Interviewer: The target is a GatB/YqeY domain-containing protein from a Caldilineaceae bacterium: MSIIILRERMSQDLRTAMKHRDKVAVSLLRTLMATLDNAEAVAVDHANLPKVPTTERYEVARKELTPDEIQQLLERELADRQCTRNEYVALGLTEEVTRLETEIELIAAYL

The starting antibody Fv, numbered sequentially along each chain, is: VH: QVQLQQSGTELKKPGASVKISCKATGYTFTDYIMEWIKQRPGHGLEWIGEIDPFDGSTNYNENFKGKATFTANTSSNTVYMQLSSLTSEDSAVYYCARLDYEMNYDYWGQGTLVTVSA VL: DIVMTQSQKFMSTSVGDRVSVTCKASQNVDNFLAWYQEKPGQSPKTLIYSASSRASGVPDRFTGSASGTDFTLTITNVQSEDLAEYFCQQLYSLPETFGGGTKLEIK

The predicted pose of the binder on its target:
């Protein structure tokens, strides 16, 4: 799945979750979208500094994630939550387990 | 900075209708659901309903179905609430408010006073 | 509909005191609860979201807490500018509903 299609799906799912007052889904989708943005962040390359005496503005470019990079990122997010879920099961934290199971299902739907 | 600017005070006769506006600035208008709230003097706050400016979808409190109608204009970043068949029970201050991702109203309009009297 | 009850309509306190405003939900709302402050002549302002998280710019003396369906807004070191009406709201299910409000007077 391309990054463009994934972001469109996540945006639509976020809006739906807000209309239904689904706070777990809202929080997860915001976290996932921020994670994707951070993975695409790039820095200004010093080799491309302004040509003197030009007044050109430099814009920060973003690295577009490949489908494989997206899958690895989402699989990492899924695995982290599965690990935390197992710890919370051992501690008897039933409400936290239920929230994590919901989050796991939501992430898996994008894989 | 986010701002919600509402239209001014309305004086109406029973049976008339009124249309209140709420103009949003300082954020991407279609990213957030807009809420409408009623406050009568000496009463608490009552949720009227909401509109999603992205697709125009609405949720109404059952008590306001047939009374309130929401619309949005994405060209002017403005939502509207129309109240029909006004009675004295509709005399109130009406607020628009933005629904935040943390499930609260993070910004409120200044309120619009509607007075219905013969 | 979920009923939000603020049994204290009016409270009076003094500068420097500690006061607690209570709100009870008629059923489980998890932490989908917000507290708003409405000062005279002003529109409402968010103090607390998610039952216990302070909104940006809200002083530390405002604290939200919950026990089951009982929610409390605690104001420590009360200041004269805290003269306001305080409302709770559930955002767990539609229709969203508000408490009846509690007016705080500062002596």
């Amino acid at each position: 799945m391309s990054i463009i299609i994934l972001r469109e799906r996540m945006s639509q799912d976020l809006r739906t979750a807000m209309k239904h007052r689904d706070k777990v889904a809202v929080s997860l989708l915001r976290t996932l979208m921020a994670t994707l943005d951070n993975a695409e962040a790039v820095a200004v390359d010093h080799a491309n500094l302004p040509k003197v005496p030009t007044t050109e503005r430099y814009e920060v470019a973003r690295k577009e994630l490949t489908p494989d990079e997206i899958q690895q990122l989402l699989e990492r997010e899924l695995a982290d939550r599965q690990c935390t879920r197992n710890e919370y099961v051992a501690l008897g934290l039933t409400e936290e387990v239920t929230r994590l199971e919901t989050e796991i299902e939501l992430i898996a739907a994008y894989l | 900075q986010v701002q919600l600017q509402q239209s001014g005070t309305e004086l109406k006769k029973p049976g008339a209708s009124v249309k209140i506006s709420c103009k949003a600035t300082g954020y991407t208008f279609t990213d957030y659901i807009m809420e409408w709230i009623k406050q009568r003097p000496g009463h608490g706050l009552e949720w009227i309903g909401e509109i999603d400016p992205f697709d125009g979808s609405t949720n109404y409190n059952e008590n306001f179905k047939g009374k309130a109608t929401f619309t949005a204009n994405t060209s002017s970043n403005t939502v509207y609430m129309q109240l029909s068949s006004l009675t004295s029970e509709d005399s109130a201050v009406y607020y628009c408010a933005r629904l935040d991702y943390e499930m609260n109203y993070d910004y409120w309009g200044q309120g619009t006073l509607v007075t219905v009297s013969a | 509909d979920i009923v939000m009850t603020q049994s204290q309509k009016f409270m009076s306190t003094s500068v420097g005191d500690r006061v607690s405003v209570t709100c009870k939900a008629s059923q489980n709302v998890d932490n989908f609860l917000a507290w708003y402050q409405e000062k005279p002549g002003q529109s409402p302002k968010t103090l607390i979201y998610s039952a216990s998280s302070r909104a940006s710019g809200v002083p530390d003396r405002f604290t939200g807490s919950a026990s089951g369906t009982d929610f409390t807004l605690t104001i420590t070191n009360v200041q004269s500018e805290d003269l306001a009406e305080y409302f709770c709201q559930q955002l767990y299910s539609l229709p969203e509903t508000f408490g009846g409000g509690t007016k705080l007077e500062i002596k």

Designer: All structures and binding effects here are predicted by a model, not measured in experiments.

Interviewer: What does VH Thr30Asp do, in CDR-H1?

Designer: Predicted binding is essentially unchanged. Thr30 only grazes target Arg15, while Asp30 and its neighbour VH Asp31 make backbone hydrogen bonds to it. These bring no clear benefit, so the starting design remains the template, the one we build on.

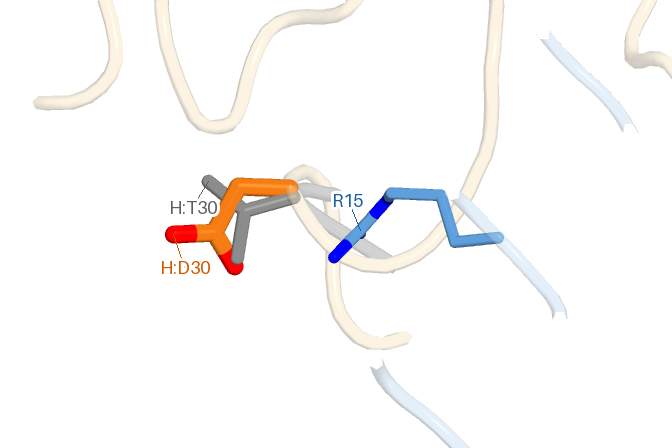
VH Thr30Asp beside target Arg15, with the old binder overlaid on the new pose; old side chains are gray, new ones orange and target residues blue. These views use one predicted model apiece and draw its polar contacts as dashes; the text counts only contacts that most of the models share.

Interviewer: And VL Glu96Tyr, in CDR-L3?

Designer: Predicted binding is much weaker. Glu96 forms a salt bridge with Arg21, in a target loop, and with tyrosine the model cannot place the binder reliably. A bulky neutral ring is probably a poor substitute for that negative charge. Glu96 stays.

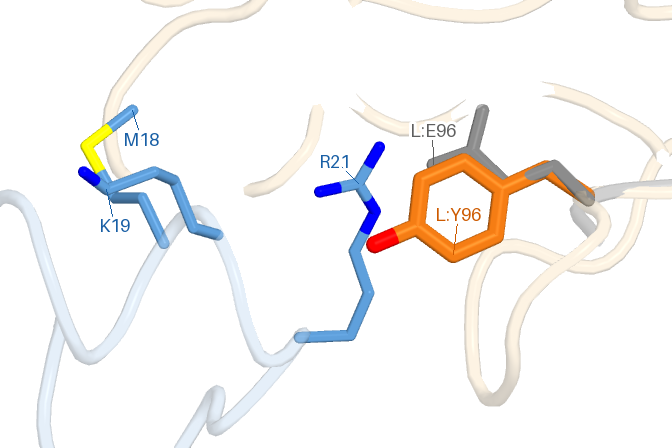
VL Glu96Tyr overlaid on the earlier pose, with target Met18, Lys19 and Arg21.

Interviewer: What about VH Glu50Tyr, in CDR-H2, together with VL Tyr92Glu, in CDR-L3?

Designer: The pair leaves predicted binding about level. VH position 50 trades its salt bridge with target Arg21 for packing against Lys19, which may compensate. VL position 92 just brushes Arg21 either way. The template is unchanged.

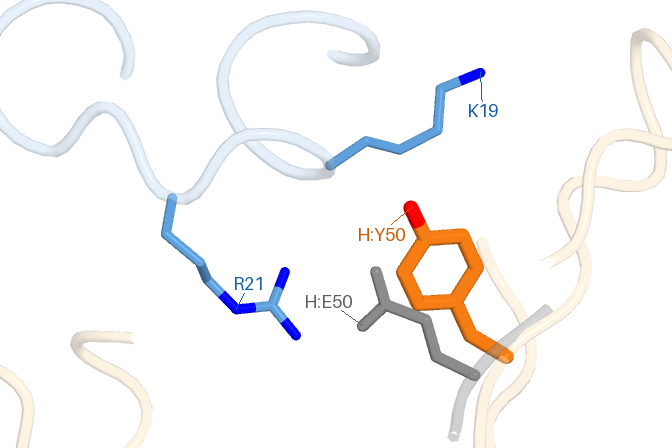
VH Glu50Tyr with target Lys19 and Arg21.

Interviewer: How does VH Tyr101Ser fare, in CDR-H3?

Designer: It makes predicted binding stronger. Tyr101 rests against target Met18 and Arg30, whereas serine only skims them and Leu14. Meanwhile, VH Asp31 gains a backbone hydrogen bond to target Arg15. Perhaps removing the ring lets the binder settle better against the helices. Ser101 enters the template.

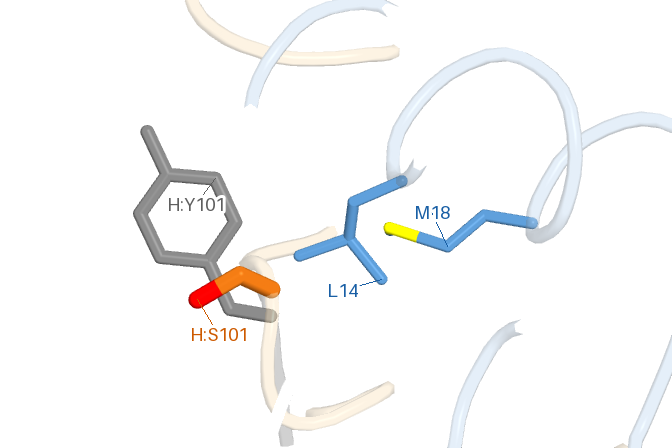
VH Tyr101Ser with target Leu14 and Met18, the old binder overlaid on the new pose.

Interviewer: In the same loop, what does VH Leu99Arg do?

Designer: Predicted binding gets weaker. Leucine makes a hydrophobic contact with target Met18, while arginine brings a positive charge close to target Arg21, which probably repels it. The backbone bond from VH Asp31 to Arg15 also disappears. We keep leucine.

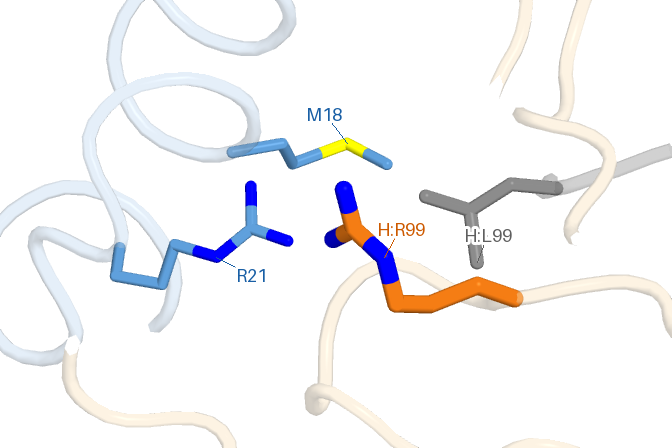
VH Leu99Arg with target Met18 and Arg21.

Interviewer: And VL Tyr92Asn?

Designer: There is little difference in predicted binding. In this template Tyr92 lies against target Lys23, and asparagine hydrogen-bonds to it instead. Salt bridges also appear from VH Glu35 to target Arg21 and from VL Asp30 to Lys23. Exposed polar contacts compete with water, which may explain the lack of gain. Tyr92 stays.

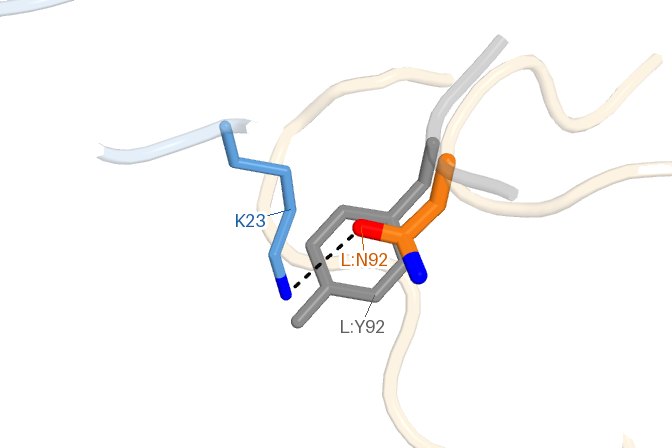
VL Tyr92Asn with target Lys23.

Interviewer: Take VH Phe54Gln, in CDR-H2, with VL Asn31Asp, in CDR-L1.

Designer: Together they give stronger predicted binding. Phe54 hardly reaches target Gln12 and Arg15, but glutamine hydrogen-bonds to Gln12 and lies along Arg15, a plausible fit for this polar stretch of helix. VL position 31 has no lasting contact either way, though its new negative charge could complement the basic site. The credit cannot be divided, and both join the template.

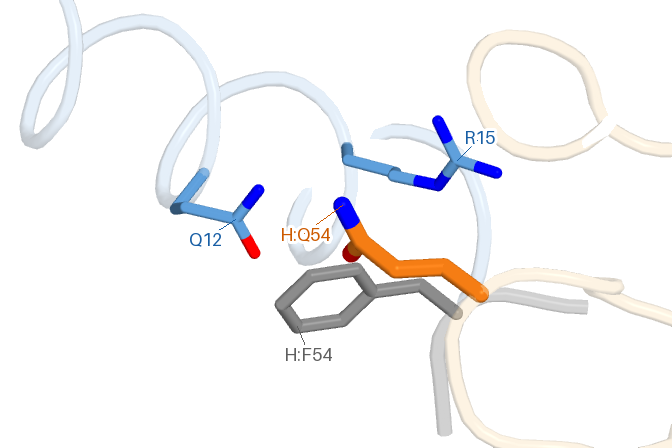
VH Phe54Gln with target Gln12 and Arg15.

Interviewer: What happens with VH Ile33Phe, in CDR-H1, plus VH Ser57Val, in CDR-H2?

Designer: Predicted binding is far weaker. Ile33 sits against target Lys19 and Ser57 hydrogen-bonds to it. With the changes the binder shifts: Phe33 meets Leu14, Arg15 and Met18, and Val57 meets Arg7, Glu8 and Ser11. Hydrogen bonds from VH Gln54 to target Gln12 and from VH Glu102 to target Arg30 are lost. Added bulk, the missing hydroxyl or both may disrupt the fit around Lys19. Neither is kept.

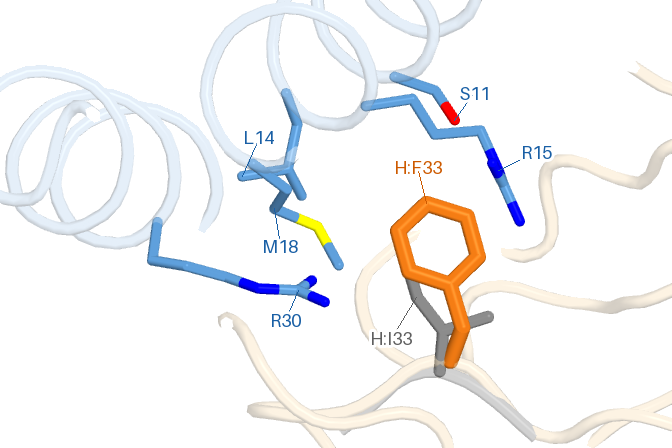
VH Ile33Phe with target Ser11, Leu14, Arg15, Met18 and Arg30, the old binder overlaid on the new pose.

Interviewer: And VH Phe29Val, in CDR-H1, with VH Glu102Gln, in CDR-H3?

Designer: Predicted binding comes out stronger, and both go into the template. The contacts do not explain it. Position 29 makes no persistent contact before or after, and position 102 goes from a backbone hydrogen bond with target Arg30 to a glancing touch. An effect on loop shape is possible, but neither change is tested alone.

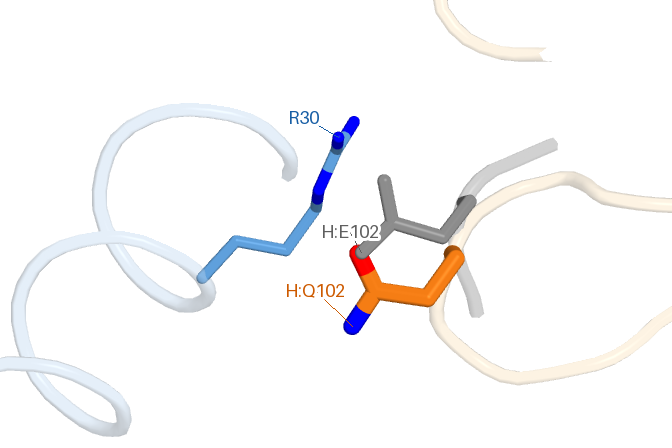
VH Glu102Gln with target Arg30.

Interviewer: What does VH Asp52Tyr do, in CDR-H2?

Designer: It makes predicted binding much weaker. Asp52 forms salt bridges with target Arg15 and Lys19, a helical turn apart, and also nestles against Lys19. Tyrosine yields no dependable docking arrangement, probably because it cannot pair with those charges. Asp52 stays.

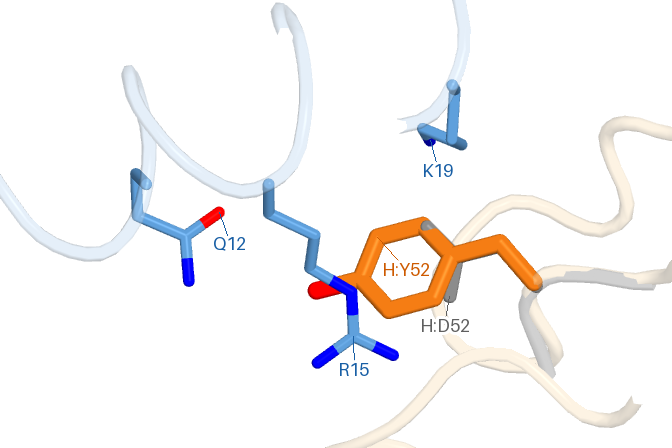
VH Asp52Tyr overlaid on the earlier pose, with target Gln12, Arg15 and Lys19.

Interviewer: How about VL Tyr92Pro?

Designer: Predicted binding holds about steady. Proline leans on target Lys23 as tyrosine does. VH Met103 gains contact with target Val26, while VL Asn28 and Leu91 gain backbone hydrogen bonds to Lys23 and Arg21 respectively. The aromatic ring seems dispensable, but with no clear advantage the template stands.

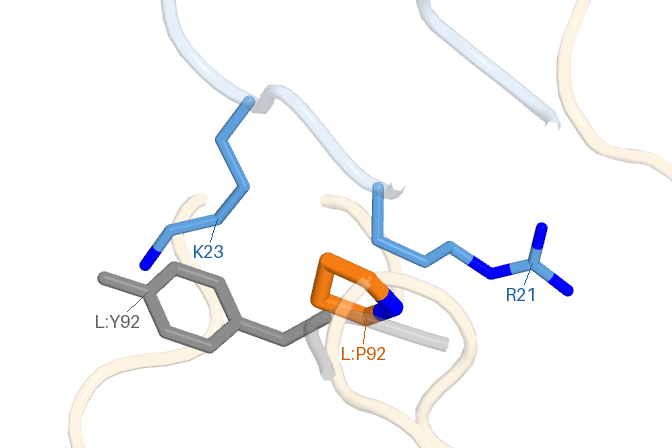
VL Tyr92Pro with target Arg21 and Lys23.

Interviewer: What comes of VH Ser57Arg with VL Ser93Gln, in CDR-L3?

Designer: Much weaker predicted binding. The hydrogen bond from Ser57 to target Lys19 gives way to faint contact with Lys19 and His20, and VL position 93 loses its slight touch on Arg21. A long, positive side chain beside Lys19 is the likelier cause, though this step cannot separate them. Both serines remain.

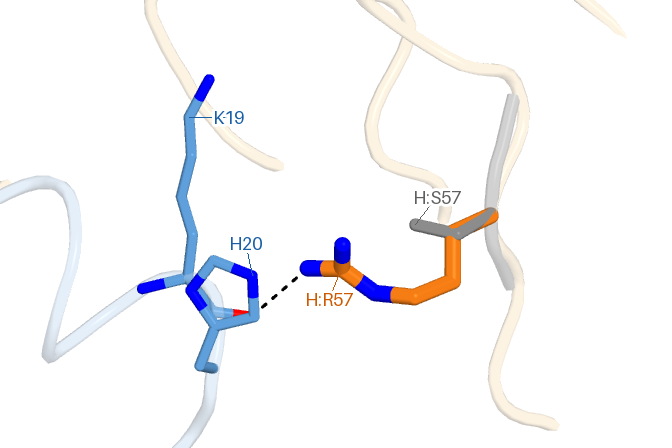
VH Ser57Arg with target Lys19 and His20, the old binder overlaid on the new pose.

Interviewer: And VL Leu94Ile, in CDR-L3?

Designer: Predicted binding barely moves. Both residues press against target Arg21, suggesting that either branching pattern suits this contact. The template keeps leucine.

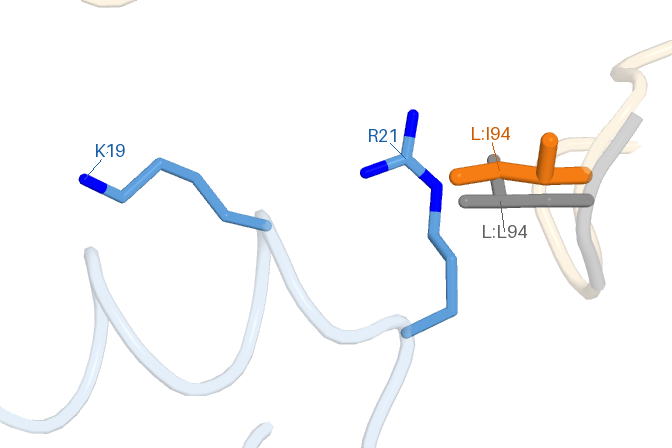
VL Leu94Ile with target Lys19 and Arg21.

Interviewer: What about VH Asp52Trp with VH Asn59Asp, both in CDR-H2?

Designer: Predicted binding is far weaker. In the template, Asp52 bridges target Arg15 and Lys19, and Asn59 hydrogen-bonds to the Lys19 backbone. The variant has no trustworthy placement. Losing Asp52 could be enough, as the tyrosine step suggests, so the effect of Asp59 is unknown. Both are dropped.

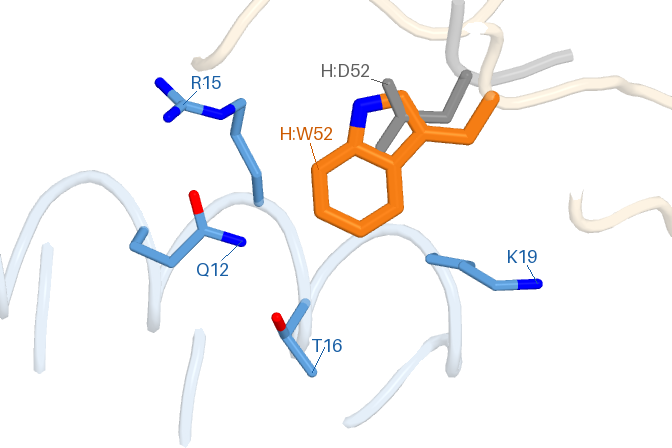
VH Asp52Trp with target Gln12, Arg15, Thr16 and Lys19.

Interviewer: And VH Asp52Pro with VL Tyr92Glu?

Designer: Again, predicted binding is much weaker. The template's salt bridges from Asp52 and its Tyr92 contact with target Lys23 give way to a complex too uncertain to interpret. Glu92 is tolerated in an earlier pairing, so suspicion falls on proline, which removes the charge and constrains the backbone. Neither carries forward.

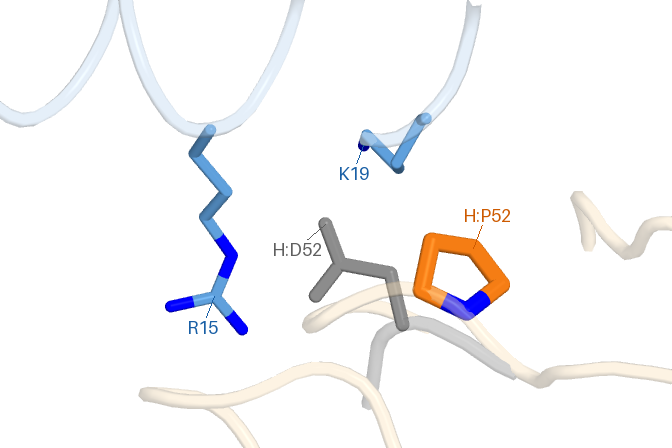
VH Asp52Pro overlaid on the earlier pose, with target Arg15 and Lys19.

Interviewer: How does VH Ile33Val do alongside VL Leu94Ile?

Designer: This pair makes predicted binding weaker. Position 33 still touches target Lys19, and position 94 still touches Arg21. Since Leu94Ile alone is neutral, valine is the probable cause: a carbon smaller, it may fit less snugly against the lysine. The template stays.

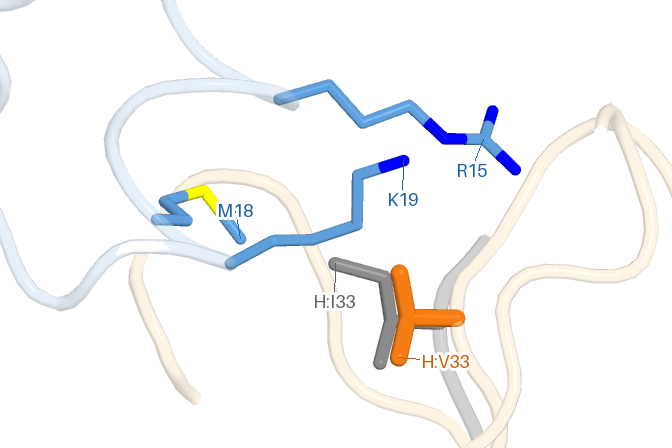
VH Ile33Val with target Arg15, Met18 and Lys19.

Interviewer: What happens with VH Glu50Leu and VH Asp52Gly?

Designer: Predicted binding becomes far weaker. Leu50 rests on target Lys19 instead of pairing with Arg21, and Gly52 scarcely reaches Lys19, leaving the aspartate's salt bridges gone. VH Thr30 loses its backbone bond to Arg15, and VH Gln54 lets go of Gln12 and Arg15. New contacts from VH Ile33 to Arg15 and Met18, and a VH Glu35 salt bridge to Arg21, do not compensate. Glycine adds no bulk, so lost charge is the likely common thread at position 52, though Leu50 may contribute here. Neither is adopted.

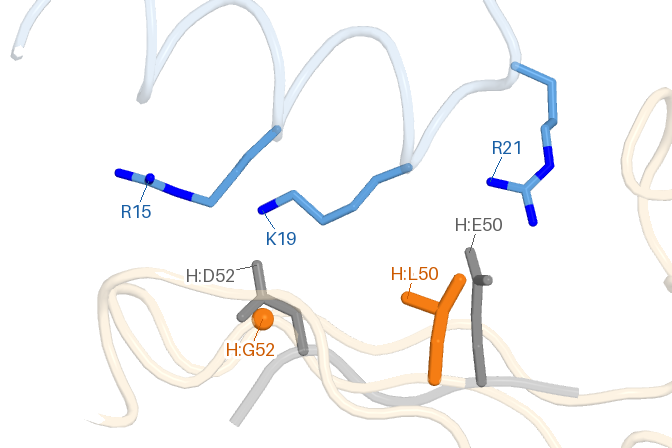
VH Asp52Gly and Glu50Leu with target Arg15, Lys19 and Arg21.

Interviewer: And VL Leu91Phe with VL Tyr92Arg, in CDR-L3?

Designer: Weaker predicted binding results. Position 91 only grazes target Arg21 either way. Arg92 gives up tyrosine's contact with Lys23 and just brushes Arg21, while VL Phe32 loses target Val26. This comes despite VH Ile33 reaching Met18, VH Gln102 reaching Arg30 and VH Glu35 pairing with Arg21. Positive charge near Lys23 may be unfavorable, but the larger Phe91 could also matter. Both are set aside.

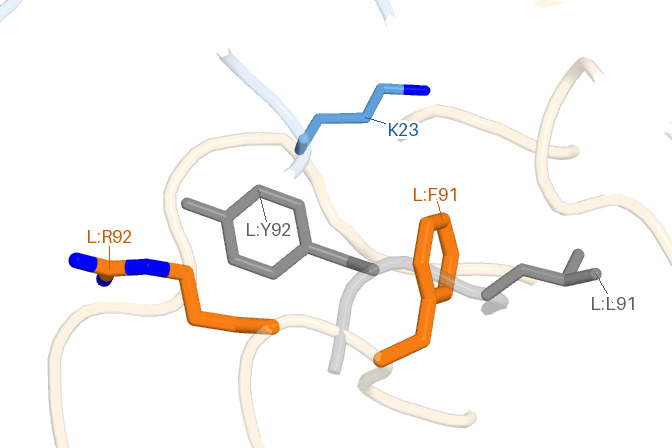
VL Tyr92Arg and Leu91Phe with target Lys23.

Interviewer: Which design comes out best overall?

Designer: The template carrying VH Phe29Val, Phe54Gln, Tyr101Ser and Glu102Gln, plus VL Asn31Asp. Its predicted binding is much stronger than the starting design's, and its interface is modelled with confidence. Its sequence is: VH: QVQLQQSGTELKKPGASVKISCKATGYTVTDYIMEWIKQRPGHGLEWIGEIDPQDGSTNYNENFKGKATFTANTSSNTVYMQLSSLTSEDSAVYYCARLDSQMNYDYWGQGTLVTVSA VL: DIVMTQSQKFMSTSVGDRVSVTCKASQNVDDFLAWYQEKPGQSPKTLIYSASSRASGVPDRFTGSASGTDFTLTITNVQSEDLAEYFCQQLYSLPETFGGGTKLEIK

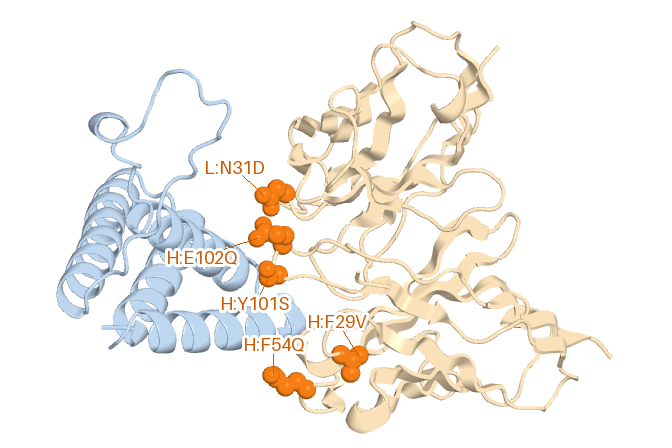
The whole final complex, with the target pale blue, the binder pale orange and side chains that differ from the start as orange spheres.

Interviewer: So what does this target want from a binder?

Designer: The predictions favor acidic side chains facing its positive charges, above all VH Asp52 at target Arg15 and Lys19, and VL Glu96 at target Arg21. VH Asp55 also pairs with Lys19, and VH Glu50 with Arg21, though Glu50 looks more replaceable.

Around those charges, they favor moderately sized hydrophobic residues: VH Ile33 against Lys19, VH Leu99 against Met18, and leucine or isoleucine at VL 94 against Arg21. VH Met103 also covers Met18 and Arg21, and VL Phe32 covers Lys23 and Val26. Neutral polar residues supply hydrogen bonds, from VH Gln54 to Gln12, VH Ser57 and Asn59 to Lys19, and VL Ser50 to Arg30. Serine is preferred over tyrosine at VH 101, while VL 92 accepts several shapes.

The predictions argue against replacing VH Asp52 or VL Glu96, resizing VH Ile33, or adding arginine near this already positive surface, most clearly at VH 99.